User: The target is an ACT domain-containing protein from Burkholderiales.

Target sequence: APERVLQTTWSADVLGGRGASVYPVDLMIEATDRQGLLRDISEVFAREKINVVGVKTQSRRTAAFMQFTVEVSNSAQVQRACTLLGEVSGVVRAGRKA

Starting nanobody, numbered sequentially along its chain: EVQLVESGGGLVQPGGSLRLSCAASGRLSLIIAMGWYRQAPGKGRELVAGIVVIGGRTGYADSVKGRFTISRDNAKNTLYLQMNSLRPEDTAVYYCAFSKEFLDGGGSFEAEYWGQGTLVTVSS

Folding the sequences together gives this model.
């Protein structure tokens, strides 16, 4: 299908080299869709210095369902991020996937 | 529910420049990635340039690096492609594409919404 013409990622213009112990985690966010939702969520990750390496969003009526793949150093970082995400206007729940 | 309209294509001499525009309308709140693809006669579509909403990262095909620049104007919901130092091999129909998905590093950009395309012909 034309919508699935790519299997390769384009190369990022930012190169993150670090030895540190980061690992990927999937976060699920359910929210009421609105203008600025992704910006406000993005600002939480930026403030917490969490690198976002993947996003998938879906909508159903007024609801937004988002999966963020992020790089974290420990579980406390994940719990803090989810707490802060839960405080974003419109967010119904935020938590680690599986 | 997302509509994309490209403009700015045309005939240009080698070495010349064009700026493509993509006006977007509809439900854009969950769009994560945006890009320009092109399709030359007899070839498949290829990603030329992309931009990710979160973090503002951009990426380019090797064949256009240093010559093309992707940018966006959030207030006007418009995506741009500035094409400089054009070559005959850049001749193609250029498509604007938006997606609710991106995956960095080893992932893919799966375009969900497409414009109708704008023809760029580079010929002397």
């Amino acid at each position: 299908a034309p919508e699935r013409v790519l299997q390769t990622t384009w190369s990022a213009d930012v190169l993150g080299g670090r030895g540190a112990s980061v690992y990927p985690v999937d976060l699920m966010i359910e929210a009421t869709d609105r203008q600025g939702l992704l910006r406000d969520i993005s600002e939480v990750f930026a403030r917490e210095k969490i690198n976002v390496v993947g996003v998938k969003t879906q909508s159903r009526r007024t609801a937004a369902f988002m999966q963020f793949t992020v790089e974290v150093s420990n579980s406390a970082q994940v719990q803090r991020a989810c707490t802060l995400l839960g405080e974003v206007s419109g967010v119904v729940r935020a938590g680690r996937k599986a | 529910e997302v509509q994309l309209v490209e403009s700015g294509g045309g005939l240009v001499q080698p070495g010349g420049s064009l700026r493509l525009s993509c006006a977007a309308s509809g439900r854009l709140s969950l769009i994560i990635a945006m890009g320009w693809y092109r399709q030359a006669p007899g070839k498949g579509r290829e990603l030329v340039a992309g931009i990710v909403v979160i973090g503002g990262r951009t990426g380019y095909a090797d064949s256009v690096k240093g010559r093309f620049t992707i940018s966006r104007d959030n207030a006007k919901n418009t995506l741009y492609l500035q094409m400089n130092s054009l070559r005959p091999e850049d001749t193609a129909v250029y498509y604007c594409a938006f997606s609710k998905e991106f995956l960095d590093g080893g992932g893919s950009f799966e375009a969900e919404y497409w414009g109708q395309g704008t023809l760029v012909t580079v010929s002397s």

Expert: All structures and outcomes here are computed rather than measured, with each replacement's effect inferred from a prediction of the interface.

User: What happens with S29D in CDR1 and I54V in CDR2?

Expert: The modelled interaction gets weaker. Binder Ser29 hydrogen-bonds to target Asp33, whereas aspartate puts a like charge beside it, and binder Arg27 loses its bond to the target's Arg61 backbone. Valine keeps Ile54's contacts with target Ser42, Val52 and Phe68. Repulsion is a plausible cause, though the replacements aren't separated.

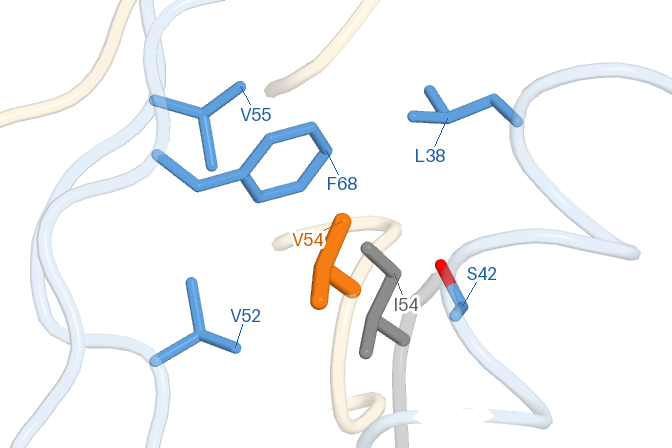
I54V beside target Ser42, Val52 and Phe68, with the old side chain gray, the new one orange and target residues blue. Here and below, any dashes link polar atoms that lie close in one sampled model; the text goes by what most predictions agree on, which may be fewer bonds.

User: What about G50F in CDR2?

Expert: The prediction is essentially unchanged. Despite its bulk, phenylalanine only grazes target Trp10, as glycine does. The pose shifts, and binder Phe102 loses contact with target Val53 and Gly54. The starting sequence remains the working design.

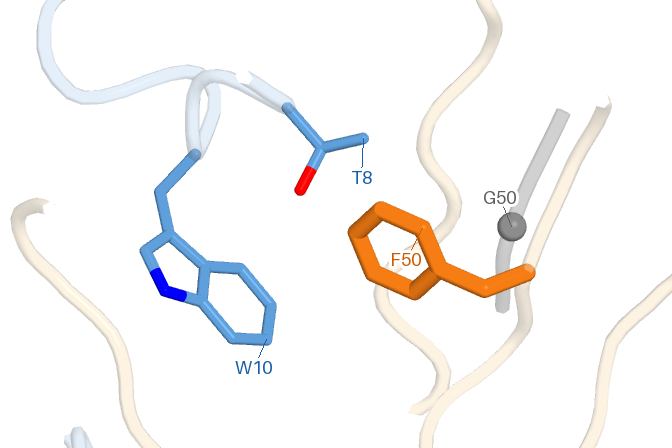
G50F with target Thr8 and Trp10.

User: And I31L in CDR1?

Expert: This is a predicted loss. Either side chain merely brushes target Leu38, and binder Phe102 even gains contact with target Trp10, so the contacts don't explain it. Isoleucine's branching near the backbone may help shape the loop.

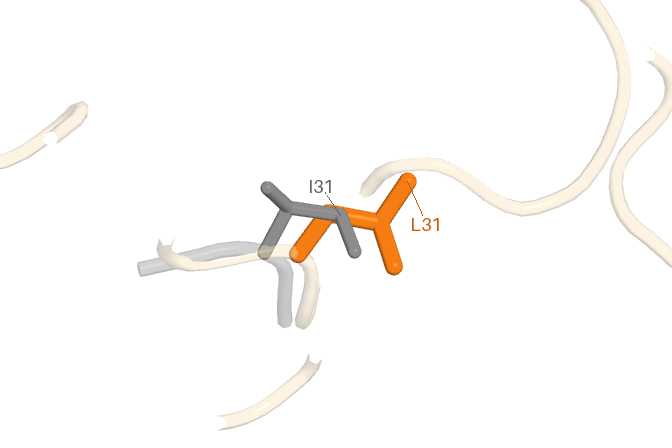
I31L, with no target residue near enough to draw.

User: How does its neighbor respond to L30P?

Expert: The modelled interface deteriorates sharply, leaving no reliable placement for the binder. Leu30 nestles among target Asp33, Leu38, Thr57, Ser59 and Ala64, and its backbone hydrogen-bonds to Thr57. Proline lacks leucine's reach and constrains the backbone, so it probably cannot fill this site.

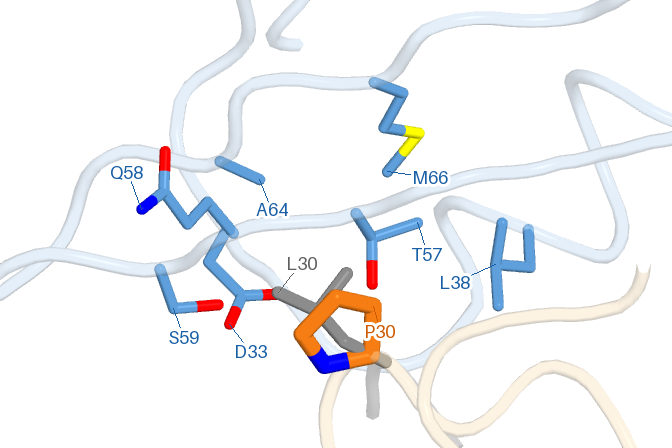
L30P amid target Asp33, Leu38, Thr57, Ser59 and Ala64.

User: What does S29Q do together with D104I in CDR3?

Expert: The pair is predicted to weaken binding. Glutamine loses Ser29's hydrogen bond to target Asp33, the pose shifts, and binder Arg27 again releases the target's Arg61 backbone. Isoleucine keeps Asp104's backbone pairing with target Val53 and also reaches Leu15. Glutamine is neutral, so if position 29 is responsible, repulsion cannot be the whole explanation.

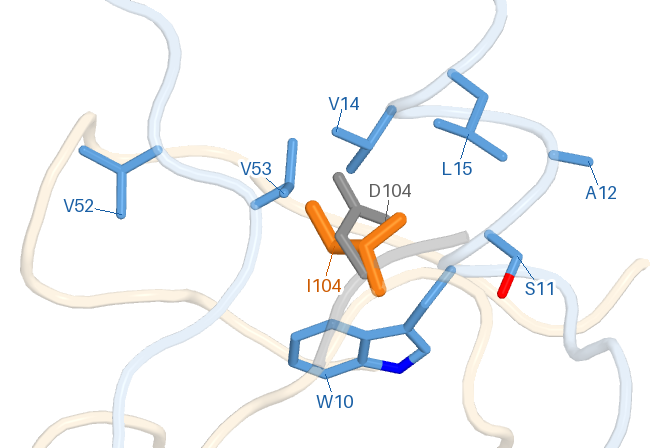
D104I near target Leu15, Val52 and Val53.

User: Suppose S29E is paired with G107Y in CDR3?

Expert: Again the modelled interaction weakens. Where Gly107 skims target Thr8, tyrosine lies against Trp10. Glutamate, however, brings negative charge to target Asp33, which also loses contact with binder Leu30, and binder Arg27's bond to the target's Arg61 backbone disappears. These Ser29 replacements all forfeit the hydrogen bond to Asp33, suggesting it matters, although none comes alone.

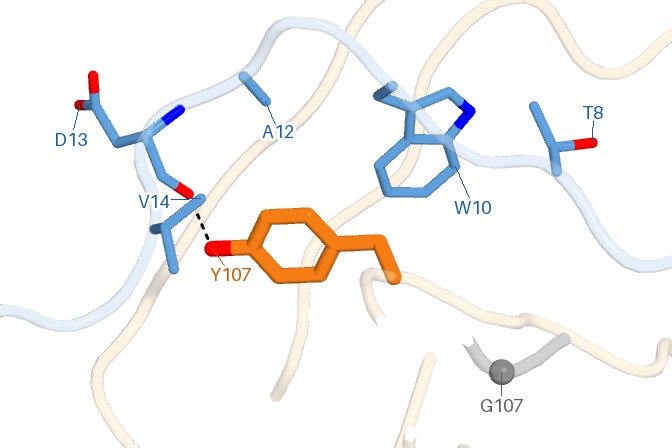
G107Y near target Thr8 and Trp10, with the old binder laid onto the new pose.

User: Does V52I in CDR2 make a difference?

Expert: The modelled interface holds steady. Valine and isoleucine both rest against target Trp10, and the extra carbon finds no new partner. The working design keeps valine.

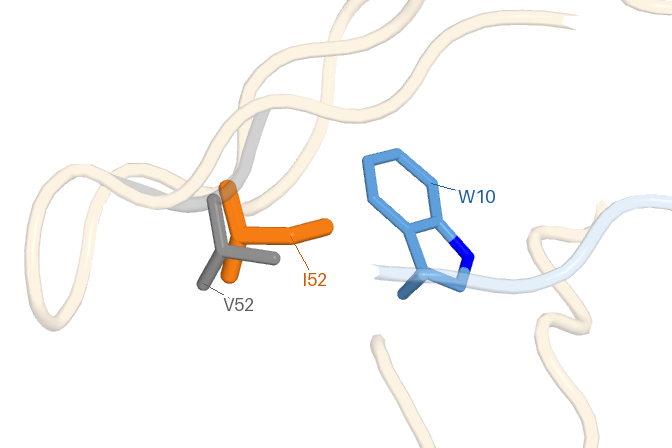
V52I beside target Trp10.

User: What about L30S?

Expert: The predicted loss is large, and the binder again has no dependable pose. Serine could keep the backbone hydrogen bond to target Thr57, but is too small and polar to replace leucine against Leu38 and Ala64. Together with proline, this points to the hydrophobic side chain as an anchor.

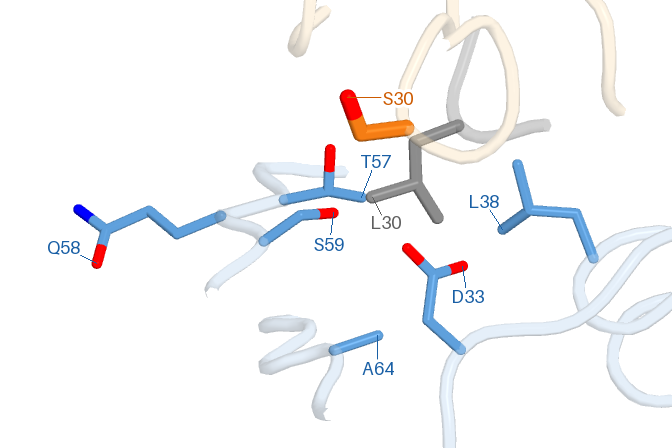
L30S amid target Leu38, Thr57, Ser59 and Ala64.

User: How does F102W in CDR3 fare?

Expert: The modelled interaction gets stronger. Phe102 lies over target Val53, Gly54 and Val55. Tryptophan keeps the backbone pairing with Val55 while covering Val52, Val53 and Gly54. Glycine leaves the strand's surface open, which probably suits a broader ring. F102W enters the working design.

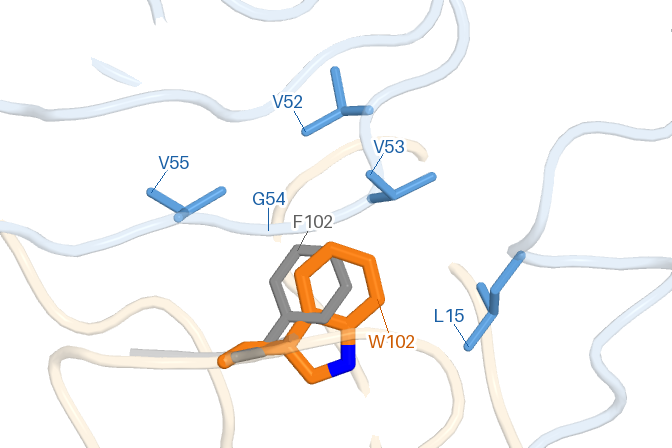
F102W over target Val52, Val53, Gly54 and Val55.

User: On that background, what do L103R and D104S do?

Expert: They bring a predicted gain, and both are carried forward. Like leucine, binder Arg103 only brushes target Val53 and Gly54, but it also approaches Thr69. Ser104 preserves aspartate's contact and backbone pairing with target Val53. The pose shifts, and the contacts offer no clear explanation. Making the loop less negative might help near target Asp13, but neither replacement can be credited alone.

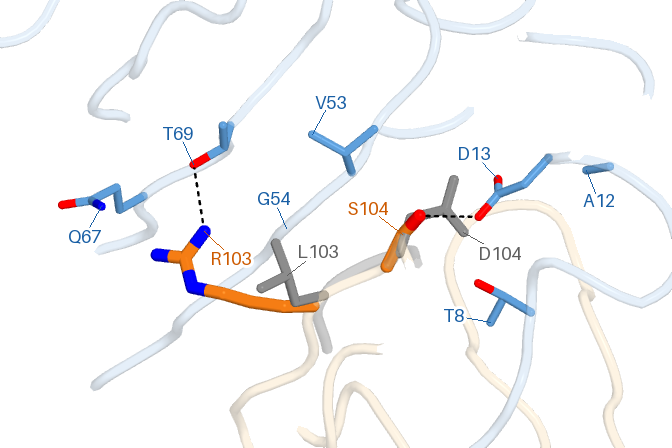
L103R and D104S near target Asp13, Val53, Gly54 and Thr69.

User: And G106V with E110H, both in CDR3?

Expert: There is no appreciable predicted change, so neither is kept. Position 106 trades glancing contact with target Val5 and Gln7 for equally light contact with Trp10. Neither Glu110 nor histidine has a steady partner here. Binder Leu47 gains target Thr8, while binder Trp102 loses target Val52.

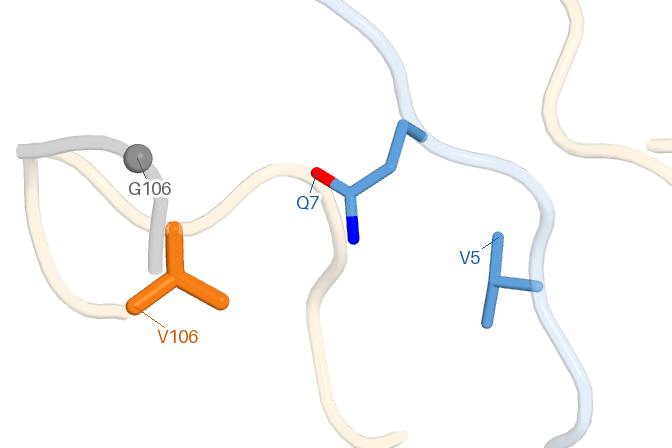
G106V with target Val5 and Gln7.

User: What happens when I31L is combined with I54T?

Expert: The modelled interface deteriorates. Position 31 still only grazes target Leu38. Smaller, more polar threonine retains target Ser42 but loses Ile54's hydrophobic contacts with Val52 and Phe68. That could hurt, but I31L is already unfavorable alone, so threonine's share is uncertain.

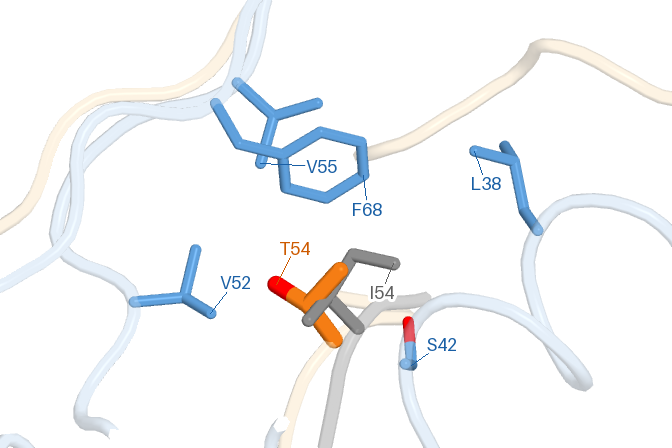
I54T near target Ser42, Val52 and Phe68.

User: What about G105S in CDR3?

Expert: Predicted binding stays about level. Gly105 lightly touches target Asp13, whereas serine finds no lasting partner. Binder Ser104 gains a hydrogen bond to the target's Val53 backbone, and binder Trp102 loses target Val52, perhaps an even trade. Glycine stays.

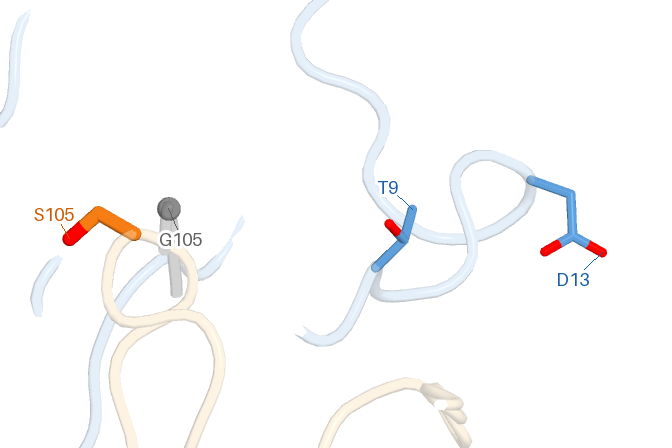
G105S with target Thr9 and Asp13.

User: How do G55E and G59L in CDR2 behave?

Expert: Together they are predicted to strengthen binding, and both join the working design. Gly59 hardly reaches target Leu6 and Trp10, but leucine settles against Thr8, Thr9 and Trp10. Glu55 stays peripheral, skimming target Ala12 and Ala46 as well as glycine's neighbor Ser42. Binder Leu30 gains target Gln58, while binder Ile32 loses target Leu38 and Thr57, and binder Ile54 loses target Phe68. Leucine's added packing is the likelier cause, though it isn't isolated.

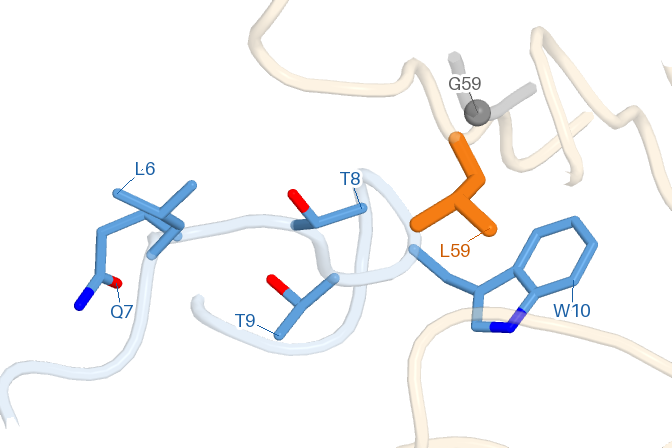
G59L beside target Thr8, Thr9 and Trp10.

User: What follows from I31Y in CDR1 with I51F in CDR2?

Expert: The modelled interaction gets weaker. Tyr31 engages target Leu38 no more than isoleucine does, and Phe51 loses Ile51's faint contact with target Trp10. As the pose shifts, binder Arg27, Val52 and Arg57 lose target Ser59, Trp10 and Ala12, respectively. One or both replacements may disturb the loops that position those residues.

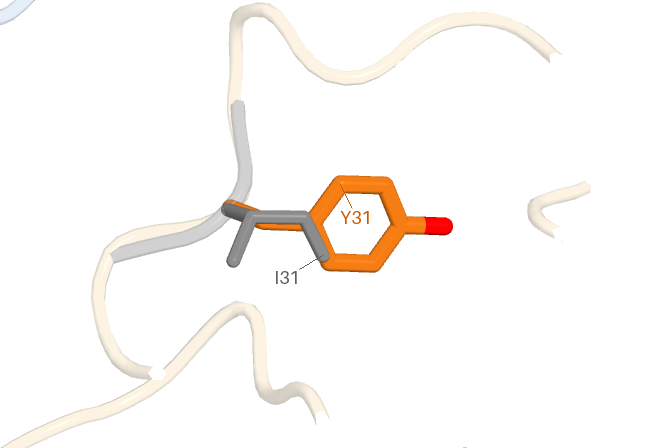
I31Y, with no target residue within drawing range.

User: And I54E with L59N?

Expert: The result is a predicted loss. Binder Ile54 now rests against target Val52 and Val55, whereas glutamate lies by Leu38, Arg39 and Ser42. Asparagine gives up Leu59's packing on target Thr8, Thr9 and Trp10. In the shifted pose, binder Ile32 regains target Leu38 and Thr57, but binder Val52 loses target Trp10, and binder Arg57 loses target Ala12 and Asn51. Both replacements remove hydrophobic contacts, so either could be responsible.

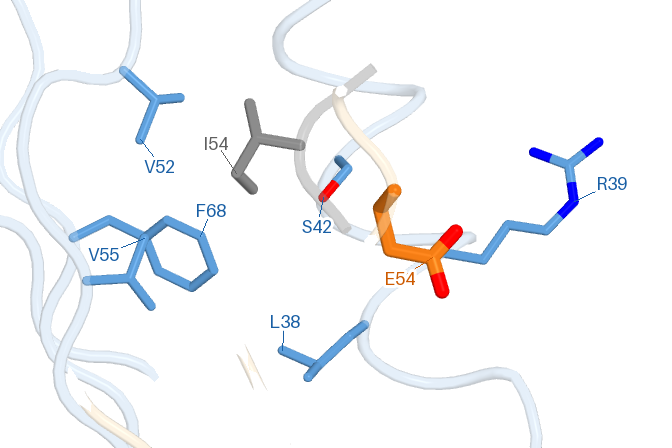
I54E among target Leu38, Arg39, Ser42, Val52 and Val55.

User: Which design comes out best overall?

Expert: The working design with G55E, G59L, F102W, L103R and D104S shows a large predicted gain over the start and has a confidently modelled interface.

Its sequence is: EVQLVESGGGLVQPGGSLRLSCAASGRLSLIIAMGWYRQAPGKGRELVAGIVVIEGRTLYADSVKGRFTISRDNAKNTLYLQMNSLRPEDTAVYYCAFSKEWRSGGGSFEAEYWGQGTLVTVSS

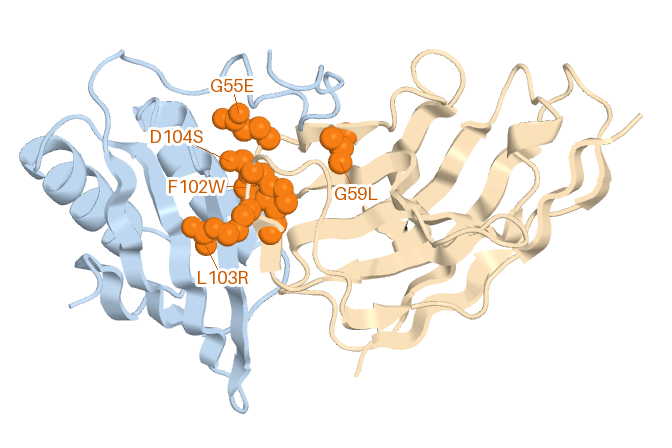
The final complex, with the target pale blue, the binder pale orange and side chains differing from the start as orange spheres.

User: What does this target want from a binder?

Expert: The predictions favor a hydrophobic anchor at binder position 30, with leucine among target Thr57, Ser59 and Ala64. Nearby, binder Ser29 and Arg27 suit target Asp33 through a hydrogen bond and a salt bridge.

In CDR3, they favor a broad aromatic ring at 102 over target Val52 to Gly54, while the backbones of binder Lys100, Trp102 and Ser104 pair with target Thr57, Val55 and Val53. Binder Arg103, which hydrogen-bonds to target Thr69 in the final model, is supported only jointly with Ser104.

In CDR2, they lean toward aliphatic side chains at 52 and 59 against target Trp10, and at 54 against target Val52 and Val55, although the evidence for 54 and 59 comes from paired replacements.

They argue most clearly against proline or serine at binder position 30, and also against replacing Ile31, despite its scant contact. More tentatively, they disfavor acidic or longer side chains at 29, polar ones at 54 or 59, and an aromatic ring at 51.